The target is a bacterial phosphate transport regulator, a distant homolog of PhoU.

Target sequence: MAFKNKKDRFASLLHDIAVNLREGANFFASFNINSIDDLHIFSDKIKEYETTGDTMVHKIIMELNDAFITPIEREDMLELTNRLDDIMDGLEETAFSLEICQITHYDDYMVKLIEAIQSSTVEIERAVDLVFDKN

Starting nanobody, numbered sequentially along its chain: EVQLVESGGGLVQPGGSLRLSCAASGRTSGILQMGWFRQAPGKGRELVASILTEDDGTYYPDSVEGRFTISRDNAKRMVYLQMNSLRAEDTAVYYCAALVRLRRFRLKDYWGQGTQVTVSS

In silico complex, binder last:
């Protein structure tokens, strides 16, 4: 079997995680909450994005063991996974806050949080592209 | 938090052997991978052996394949590097490293202080 170079495989895995989280952030931005039942649906959907991300992290761990990469490249990839965790924390924090406060209308603070999360997903997709381009 | 302490470095003649040990302490249940890296003067740090805690799968670069063996004793929280047929080119500071999952996507490498291996007549 012929695999692409190791950076291509890492970049692909990180890109998939970033896309998954960007889809979660976009779901946040577009979901209309009109009732308490909608808050539960919203929280369940956010959990699905988290679960999908966990599966992808496992693949990264397997690749880190199978590939010879420099410690600098390894550090960069671990930093990106930490940034992805920060995004997931934001999604979960927002979902939790909406449920506890039974908020069915986004105020200016919530809009700013959602926009920050969306911006962070775009930033990480750009960072993954930069790591790949360093080949 | 994980602490790693290496031992077993020293001076050895070409063709000789050394066994490095690394003791892990702290929150070791999150360790996903252990490894040995080395750094020769004026060079970058490079991986020489790694092992997954899930299935004990190992990896070695060509430069040490067949000469170095990584092994693990989970009960003692130890990882070892058996280095045989040592060459002058193996002279370096050797570092133990652990990849730890702190949560979900948050991964972190922990490093030991390093132990010097010198191969010289």
């Amino acid at each position: 079997m012929a695999f692409k170079n190791k950076k291509d495989r890492f970049a692909s895995l990180l890109h998939d995680i970033a896309v998954n989280l960007r889809e979660g952030a976009n779901f946040f931005a577009s979901f209309n909450i009109n009732s308490i039942d909608d808050l539960h649906i919203f929280s369940d959907k956010i959990k699905e994005y988290e679960t999908t991300g966990d599966t992808m992290v496992h693949k990264i761990i397997m690749e880190l063991n199978d590939a010879f990469i420099t410690p600098i490249e390894r550090e960069d990839m671990l930093e990106l996974t930490n940034r992805l965790d920060d995004i997931m924390d934001g999604l979960e924090e927002t979902a939790f806050s909406l449920e506890i406060c039974q908020i069915t209308h986004y105020d200016d603070y919530m809009v700013k949080l959602i926009e920050a999360i969306q911006s962070s997903t775009v930033e990480i997709e750009r960072a993954v592209d930069l790591v790949f381009d360093k080949n | 938090e994980v602490q790693l302490v290496e031992s077993g470095g020293g001076l050895v003649q070409p063709g000789g052997s050394l066994r490095l040990s690394c003791a892990a302490s702290g929150r070791t249940s999150g360790i996903l991978q252990m490894g040995w890296f080395r750094q020769a003067p004026g060079k970058g740090r490079e991986l020489v052996a790694s092992i997954l805690t899930e299935d004990d799968g190992t990896y070695y670069p060509d430069s040490v394949e067949g000469r170095f063996t990584i092994s693990r004793d989970n009960a003692k929280r130890m990882v070892y590097l058996q280095m045989n047929s040592l060459r002058a080119e193996d002279t370096a500071v050797y570092y133990c490293a652990a990849l730890v999952r702190l949560r979900r996507f948050r991964l972190k490498d922990y490093w030991g202080q390093g132990t010097q291996v010198t191969v010289s007549s």

Nothing here has been measured: all structures and all effects on binding are computed.

The first mutant has threonine in place of Leu52 in CDR2, and isoleucine in place of Leu99 and glutamate in place of Phe105 in CDR3. On the target, Leu52 touches Met62 and Asn65, Leu99 touches Leu78, and Phe105 lies among Leu21, Val57, Leu84 and Met88. Once these substitutions are made, the predicted interaction is undermined. No reliable pose emerges. A charge in that greasy pocket, beside the target's Asp54 and Asp85, is a plausible but unisolated cause.

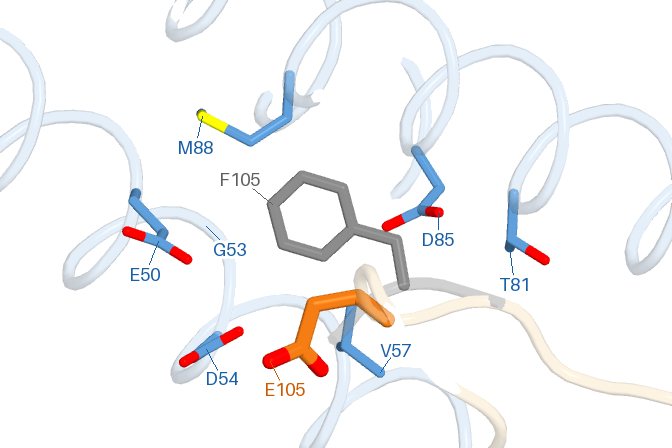
Glutamate in place of Phe105, overlaid on the parent pose near target Asp54, Val57 and Met88, with the old side chain gray, the new one orange and target residues blue. Dashes in these pictures mark polar contacts in a single prediction; some don't hold up in repeat predictions, and the text doesn't count them.

The next mutant has asparagine in place of Ser50, alanine in place of Arg104 and phenylalanine in place of Leu107. Ser50 hydrogen-bonds to the target's Asn65, Arg104 pairs with its Glu50, Asp85, Asp89 and Glu92, and Leu107 rests on its Val57, Ile61 and Leu78. This mutant is predicted to bind less strongly than the parent sequence, still the starting nanobody. Its placement is uncertain, so lost charge pairing cannot be separated from possible crowding.

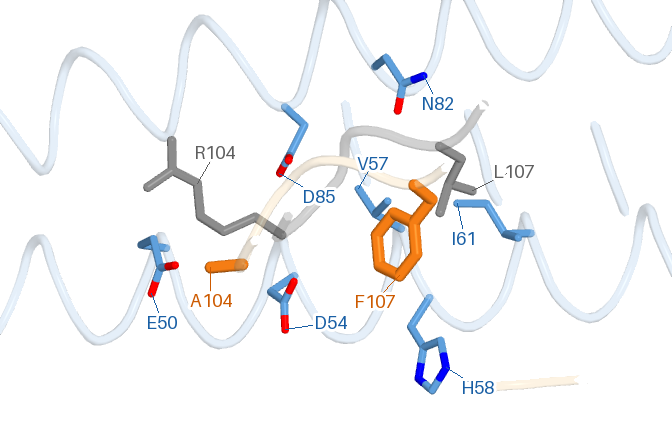
Phenylalanine in place of Leu107 and alanine in place of Arg104, with target Glu50, Val57, Ile61 and Asp85.

Isoleucine in place of Leu99, the neighbor of the target's Leu78, is now tried alone. Applied to this binder, it is predicted to be detrimental. There is no dependable pose to explain why, though isoleucine branches closer to the backbone and may fit differently.

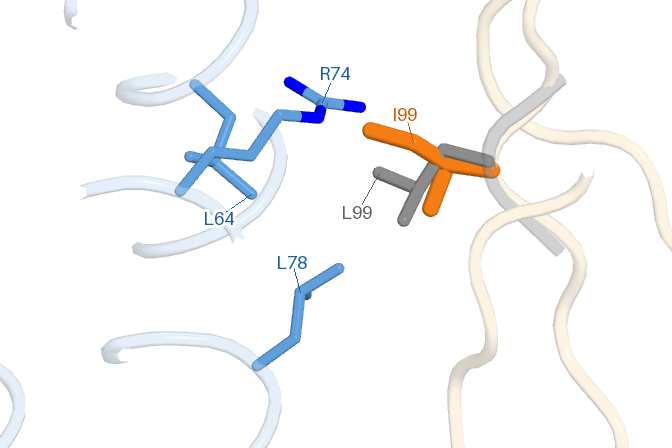
Isoleucine in place of Leu99, overlaid on the parent pose near target Leu64, Arg74 and Leu78.

In CDR1, valine goes in place of Leu32, which leans on the target's Ile61. With this substitution, the modelled interaction is weakened. The complex is too uncertain to read, but the shorter side chain may reach Ile61 less well.

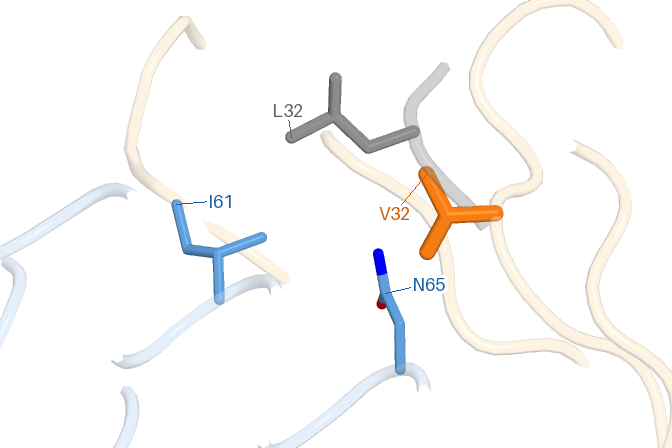
Valine in place of Leu32, with target Ile61 and Asn65.

Another mutant combines threonine in place of Ser50, the partner of the target's Asn65, with tryptophan in place of Leu107, which covers its Val57, Ile61 and Leu78. It is expected to bind less strongly than the parent sequence, and it finds no convincing pose. Both side chains grow, so either could be short of room.

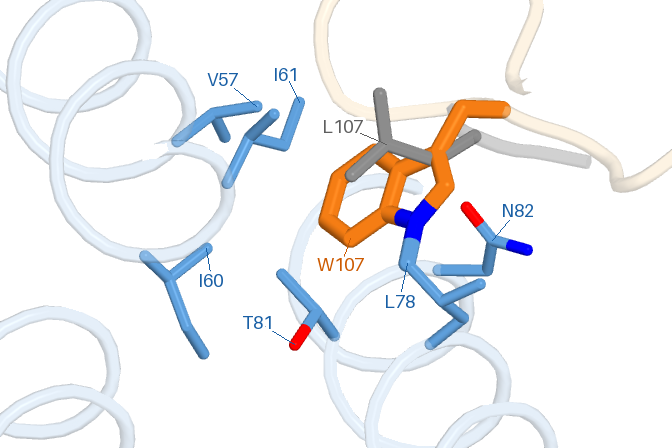
Tryptophan in place of Leu107, with target Val57, Ile61, Leu78 and Asn82.

Next come serine in place of Leu52, aspartate in place of Gly57 and histidine in place of Tyr59. Leu52 and the backbone of Gly57 meet the target's Asn65, while Tyr59 lies against its Phe68. The set is predicted to be detrimental to binding. Without a trustworthy structure, the loss of nonpolar surface is only a candidate explanation.

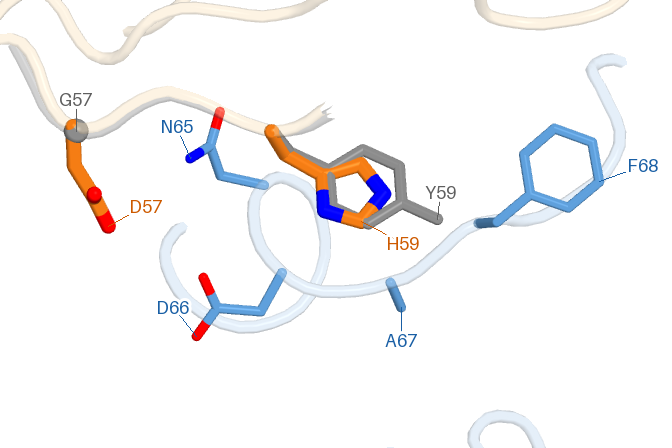
Histidine in place of Tyr59 and aspartate in place of Gly57, overlaid on the parent pose near target Asn65, Asp66 and Phe68.

Valine in place of Leu32 is then paired with isoleucine in place of Gln33. Leu32 touches the target's Ile61, and Gln33 hydrogen-bonds to its Asn65 and Arg74. Once both are made, the predicted interaction is greatly strengthened, and this mutant becomes the parent sequence. Val32 keeps the Ile61 contact, while Ile33 settles against the target's Ile61, Leu64 and Asn65. The binder's Ser50 and Leu52 also form new hydrogen bonds to Asn65. Since valine alone was unfavorable, Ile33 appears to make the difference, probably because this patch of helix rewards nonpolar packing more than glutamine's hydrogen bonds.

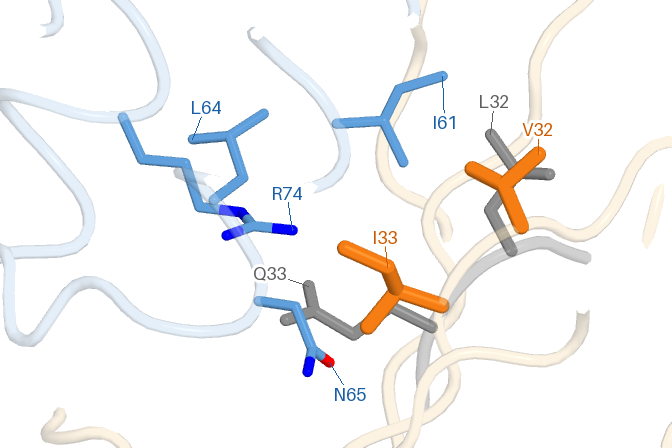
Isoleucine in place of Gln33 and valine in place of Leu32, with target Ile61, Leu64, Asn65 and Arg74.

The following mutant has tryptophan in place of Phe105, whose ring sits among the target's Ile17, Leu21, Gly53, Val57, Leu84 and Met88. It is predicted to bind more strongly than the parent sequence and takes over that role. Trp105 keeps those neighbors, extends to the target's Glu50 and Asp54, and hydrogen-bonds to the Glu50 backbone, although its own backbone bond to Asp85 goes. The larger ring probably fills the pocket better, and it brings an NH donor that phenylalanine lacks.

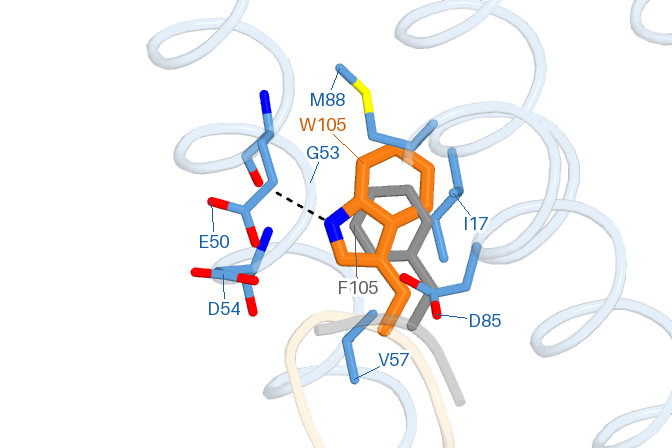
Tryptophan in place of Phe105, with target Ile17, Glu50, Gly53, Val57 and Met88.

Serine in place of Thr58, lysine in place of Tyr59 and isoleucine in place of Leu99 arrive together. On the target, Thr58 only grazes Asn65, Tyr59 covers Asp66, Ala67 and Phe68, and Leu99 touches Leu78. The combination is predicted to be beneficial, and all three pass into the parent sequence. Ser58 makes no lasting contact, Lys59 forms a salt bridge with the target's Asp66 while still touching Phe68, and Ile99 shifts to the target's Arg74. The new charge pair is an appealing explanation, but it is not isolated. Notice that Ile99, unfavorable in the starting nanobody, is accommodated in this setting.

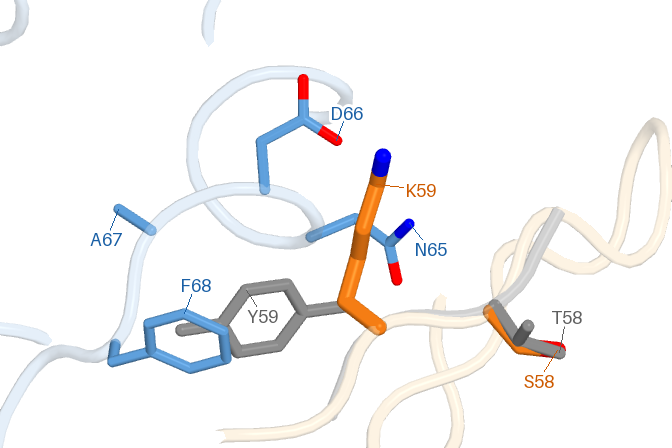
Lysine in place of Tyr59 and serine in place of Thr58, with target Asn65, Asp66 and Phe68.

The next mutant has arginine in place of Gly57 and glycine in place of Asp109. The Gly57 backbone bonds to the target's Asn65, and Asp109 forms a salt bridge with its Arg74 and touches Leu78. With these substitutions, the computed interaction is undermined. Arg57 keeps the backbone bond, but Gly109 hardly reaches the target, and the binder's Phe37 leaves the target's Pro71 and Arg74. Losing the salt bridge may loosen this edge of the interface.

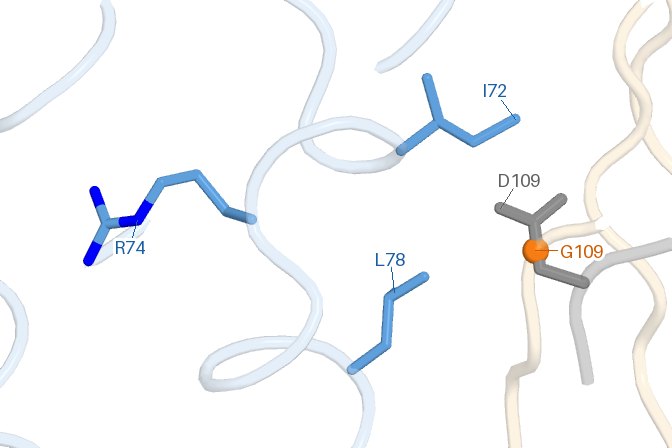
Glycine in place of Asp109, with target Ile72, Arg74 and Leu78.

Isoleucine is tried in place of Arg104, which now pairs with the target's Glu50, touches its Asp54 and lies near the like charge of its Lys47. The mutant is predicted to bind less strongly than the parent sequence. Ile104 still touches Glu50 and Asp54 but has no salt bridge, and the binder's Trp105 loses contact with Asp54. A branched, greasy side chain may sit poorly against these carboxylates.

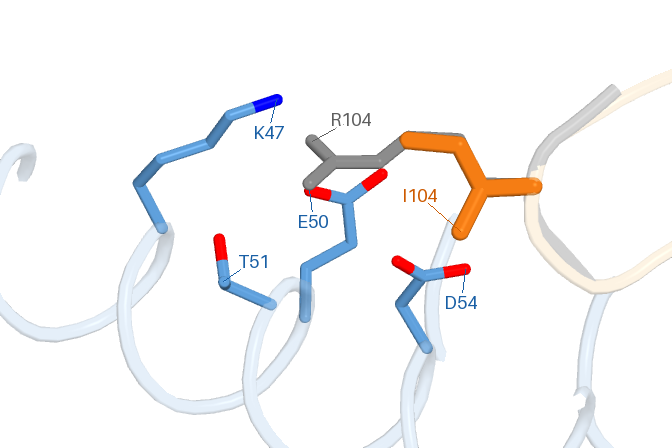
Isoleucine in place of Arg104, with target Lys47, Glu50 and Asp54.

Glycine then goes in place of Arg104, the same partner of the target's Glu50. This substitution is predicted to be roughly neutral, and the parent sequence keeps its arginine. Gly104 makes only glancing contact, while the Trp105 backbone regains a hydrogen bond to the target's Asp85. The salt bridge therefore seems dispensable, perhaps because repulsion from Lys47 offsets it, and isoleucine's penalty more likely comes from what it adds.

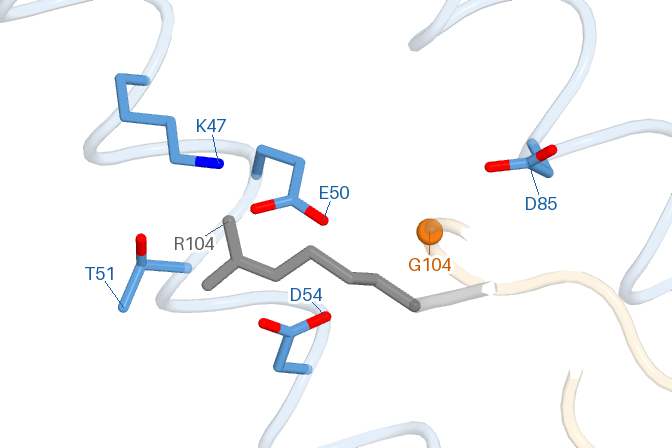
Glycine in place of Arg104, with target Lys47, Glu50, Asp54 and Asp85.

Another mutant has histidine in place of Leu107, glutamate in place of Lys108 and proline in place of Asp109. On the target, Leu107 rests on Ile61 and Leu78 and bonds through its backbone to Asn82, Lys108 brushes Leu78, and Asp109 pairs with Arg74. Once these are made, the predicted interaction is severely undermined, and no credible pose remains. A polar ring on a nonpolar patch, a reversed charge and a backbone constrained by proline could each contribute.

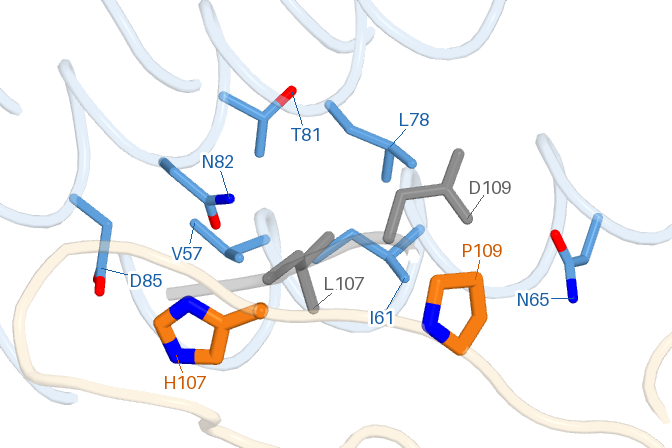
Histidine in place of Leu107 and proline in place of Asp109, with target Ile61, Leu78 and Asn82.

Next are valine in place of Ile33, aspartate in place of Gly57 and histidine in place of Arg106. Ile33 touches the target's Ile61, Leu64 and Asn65, Gly57 bonds to Asn65, and Arg106 bonds to the target's Asn82 backbone and pairs with its Asp85 and Asp86. This mutant is expected to bind far less strongly than the parent sequence. Val33 reaches only Asn65, Asp57 brings a like charge near the target's Asp66, and His106 touches Asn82 without the salt bridges. All three look costly, but their shares are unknown.

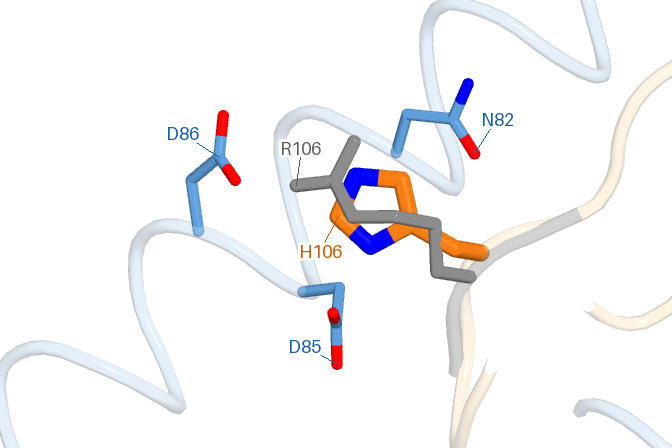
Histidine in place of Arg106, with target Asn82, Asp85 and Asp86.

Histidine in place of Arg106 also appears with leucine in place of Ile33 and lysine in place of Arg101. Arg106 and Ile33 start with the contacts just described, while Arg101 pairs with the target's Asp54, bonds to that residue's backbone and lies along its Val57 and Ile61. The set is predicted to be detrimental. Leu33 loses Ile61, Lys101 keeps only the salt bridge, and His106 again lacks the acidic partners. Even conservative substitutions can shed packing, which may add to the cost here.

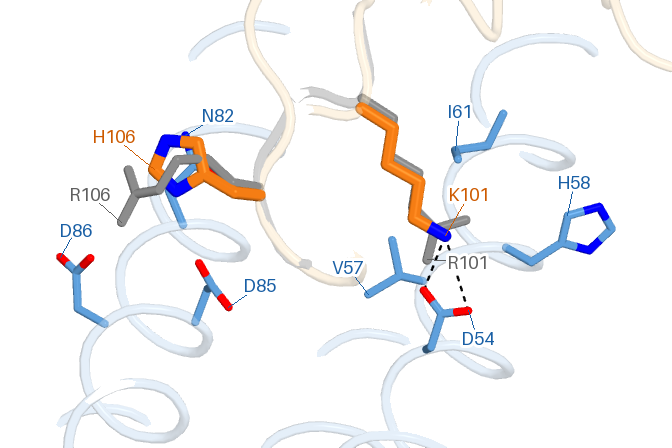
Histidine in place of Arg106 and lysine in place of Arg101, with target Asp54, Val57, Asp85 and Asp86.

A further mutant has tyrosine in place of Ser50, glycine in place of Arg106 and methionine in place of Leu107. On the target, Ser50 bonds to Asn65, Arg106 pairs with Asp85 and Asp86, and Leu107 covers Ile61 and Leu78. With these changes, the modelled interaction is greatly weakened. The nanobody cannot be placed reliably, so crowding by tyrosine and the loss of arginine's charge remain conjectures.

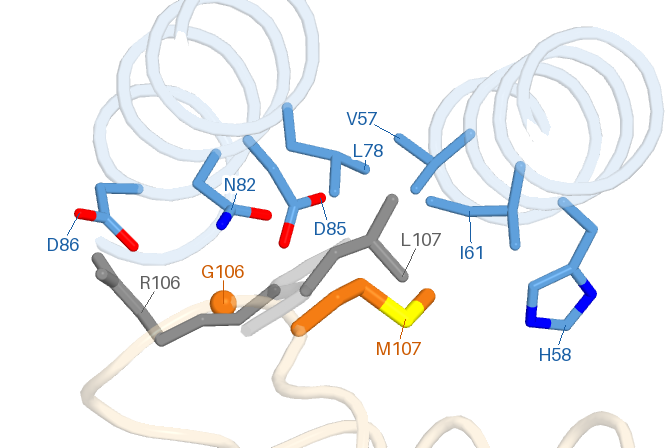
Methionine in place of Leu107 and glycine in place of Arg106, with target Ile61, Leu78, Asp85 and Asp86.

Asparagine is tried alone in place of Asp109, which pairs with the target's Arg74 and touches its Leu78. The mutant is predicted to bind far less strongly than the parent sequence. Asn109 merely skims Leu78, the binder's Phe37 leaves Arg74 for the target's Phe68, and the binder's Arg45 loses the target's Pro71. Because asparagine keeps nearly the same shape, the negative charge is probably what holds this region in position.

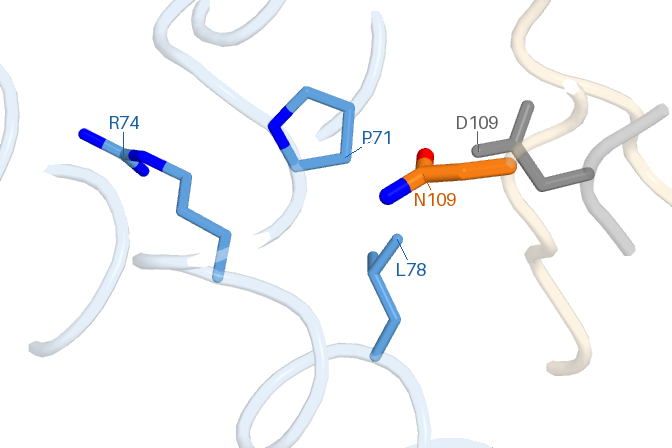
Asparagine in place of Asp109, with target Pro71, Arg74 and Leu78.

Tryptophan in place of Arg103 comes with lysine in place of Arg104 and glycine in place of Asp109. Arg103 pairs with the target's Asp85 and Asp89, Arg104 with its Glu50, and Asp109 with its Arg74. Together they are predicted to be highly detrimental. Trp103 and Gly109 make only faint contact, and Lys104 turns to pair with the target's Asp89 and Glu92. Those new salt bridges apparently cannot offset the losses, and the binder's Phe37 again leaves Pro71 and Arg74.

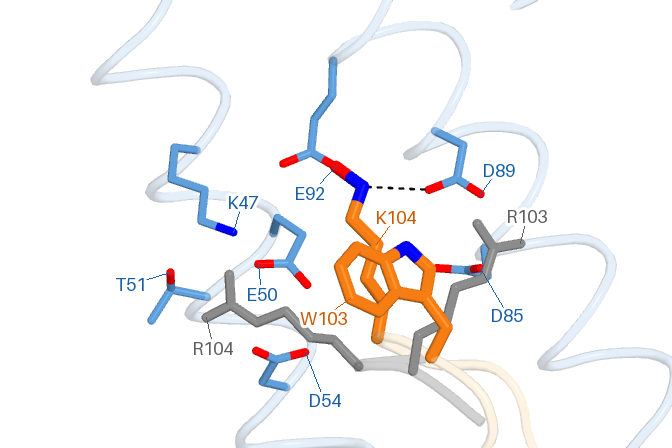
Lysine in place of Arg104 and tryptophan in place of Arg103, with target Glu50, Asp85, Asp89 and Glu92.

The best design overall is the standing parent sequence, which carries Val32, Ile33, Ser58, Lys59, Ile99 and Trp105. It is predicted to bind far better than the starting nanobody, and its interface is modelled with confidence.

Final sequence: EVQLVESGGGLVQPGGSLRLSCAASGRTSGIVIMGWFRQAPGKGRELVASILTEDDGSKYPDSVEGRFTISRDNAKRMVYLQMNSLRAEDTAVYYCAAIVRLRRWRLKDYWGQGTQVTVSS

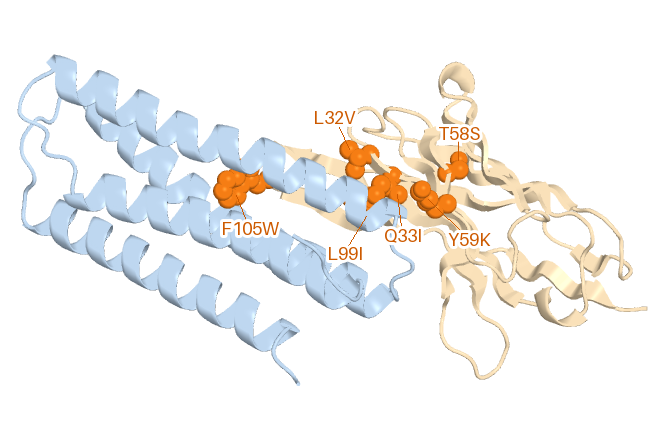
The whole final complex, with the target pale blue, the binder pale orange and the side chains that differ from the start as orange spheres.

For this target, the predictions favor nonpolar anchors flanked by matched charges. The best-supported choices are tryptophan at binder position 105, in the pocket lined by the target's Ile17, Val57, Leu84 and Met88; isoleucine at 33, against its Ile61 and Leu64; and aspartate at 109, opposite its Arg74.

On evidence from combined substitutions, they also favor arginines at binder positions 101, 103 and 106, facing the target's Asp54, Asp85, Asp86 and Asp89, and lysine at 59 beside its Asp66. The binder's Leu107 is best left covering Ile61 and Leu78, and its Ser50 and CDR2 backbone bonded to Asn65. Position 104 can do without its charge, accepting glycine but not isoleucine. The changes to avoid are neutralizing Asp109 and, more tentatively, placing acids at 57 or 105, enlarging Ser50, or putting rings at 107.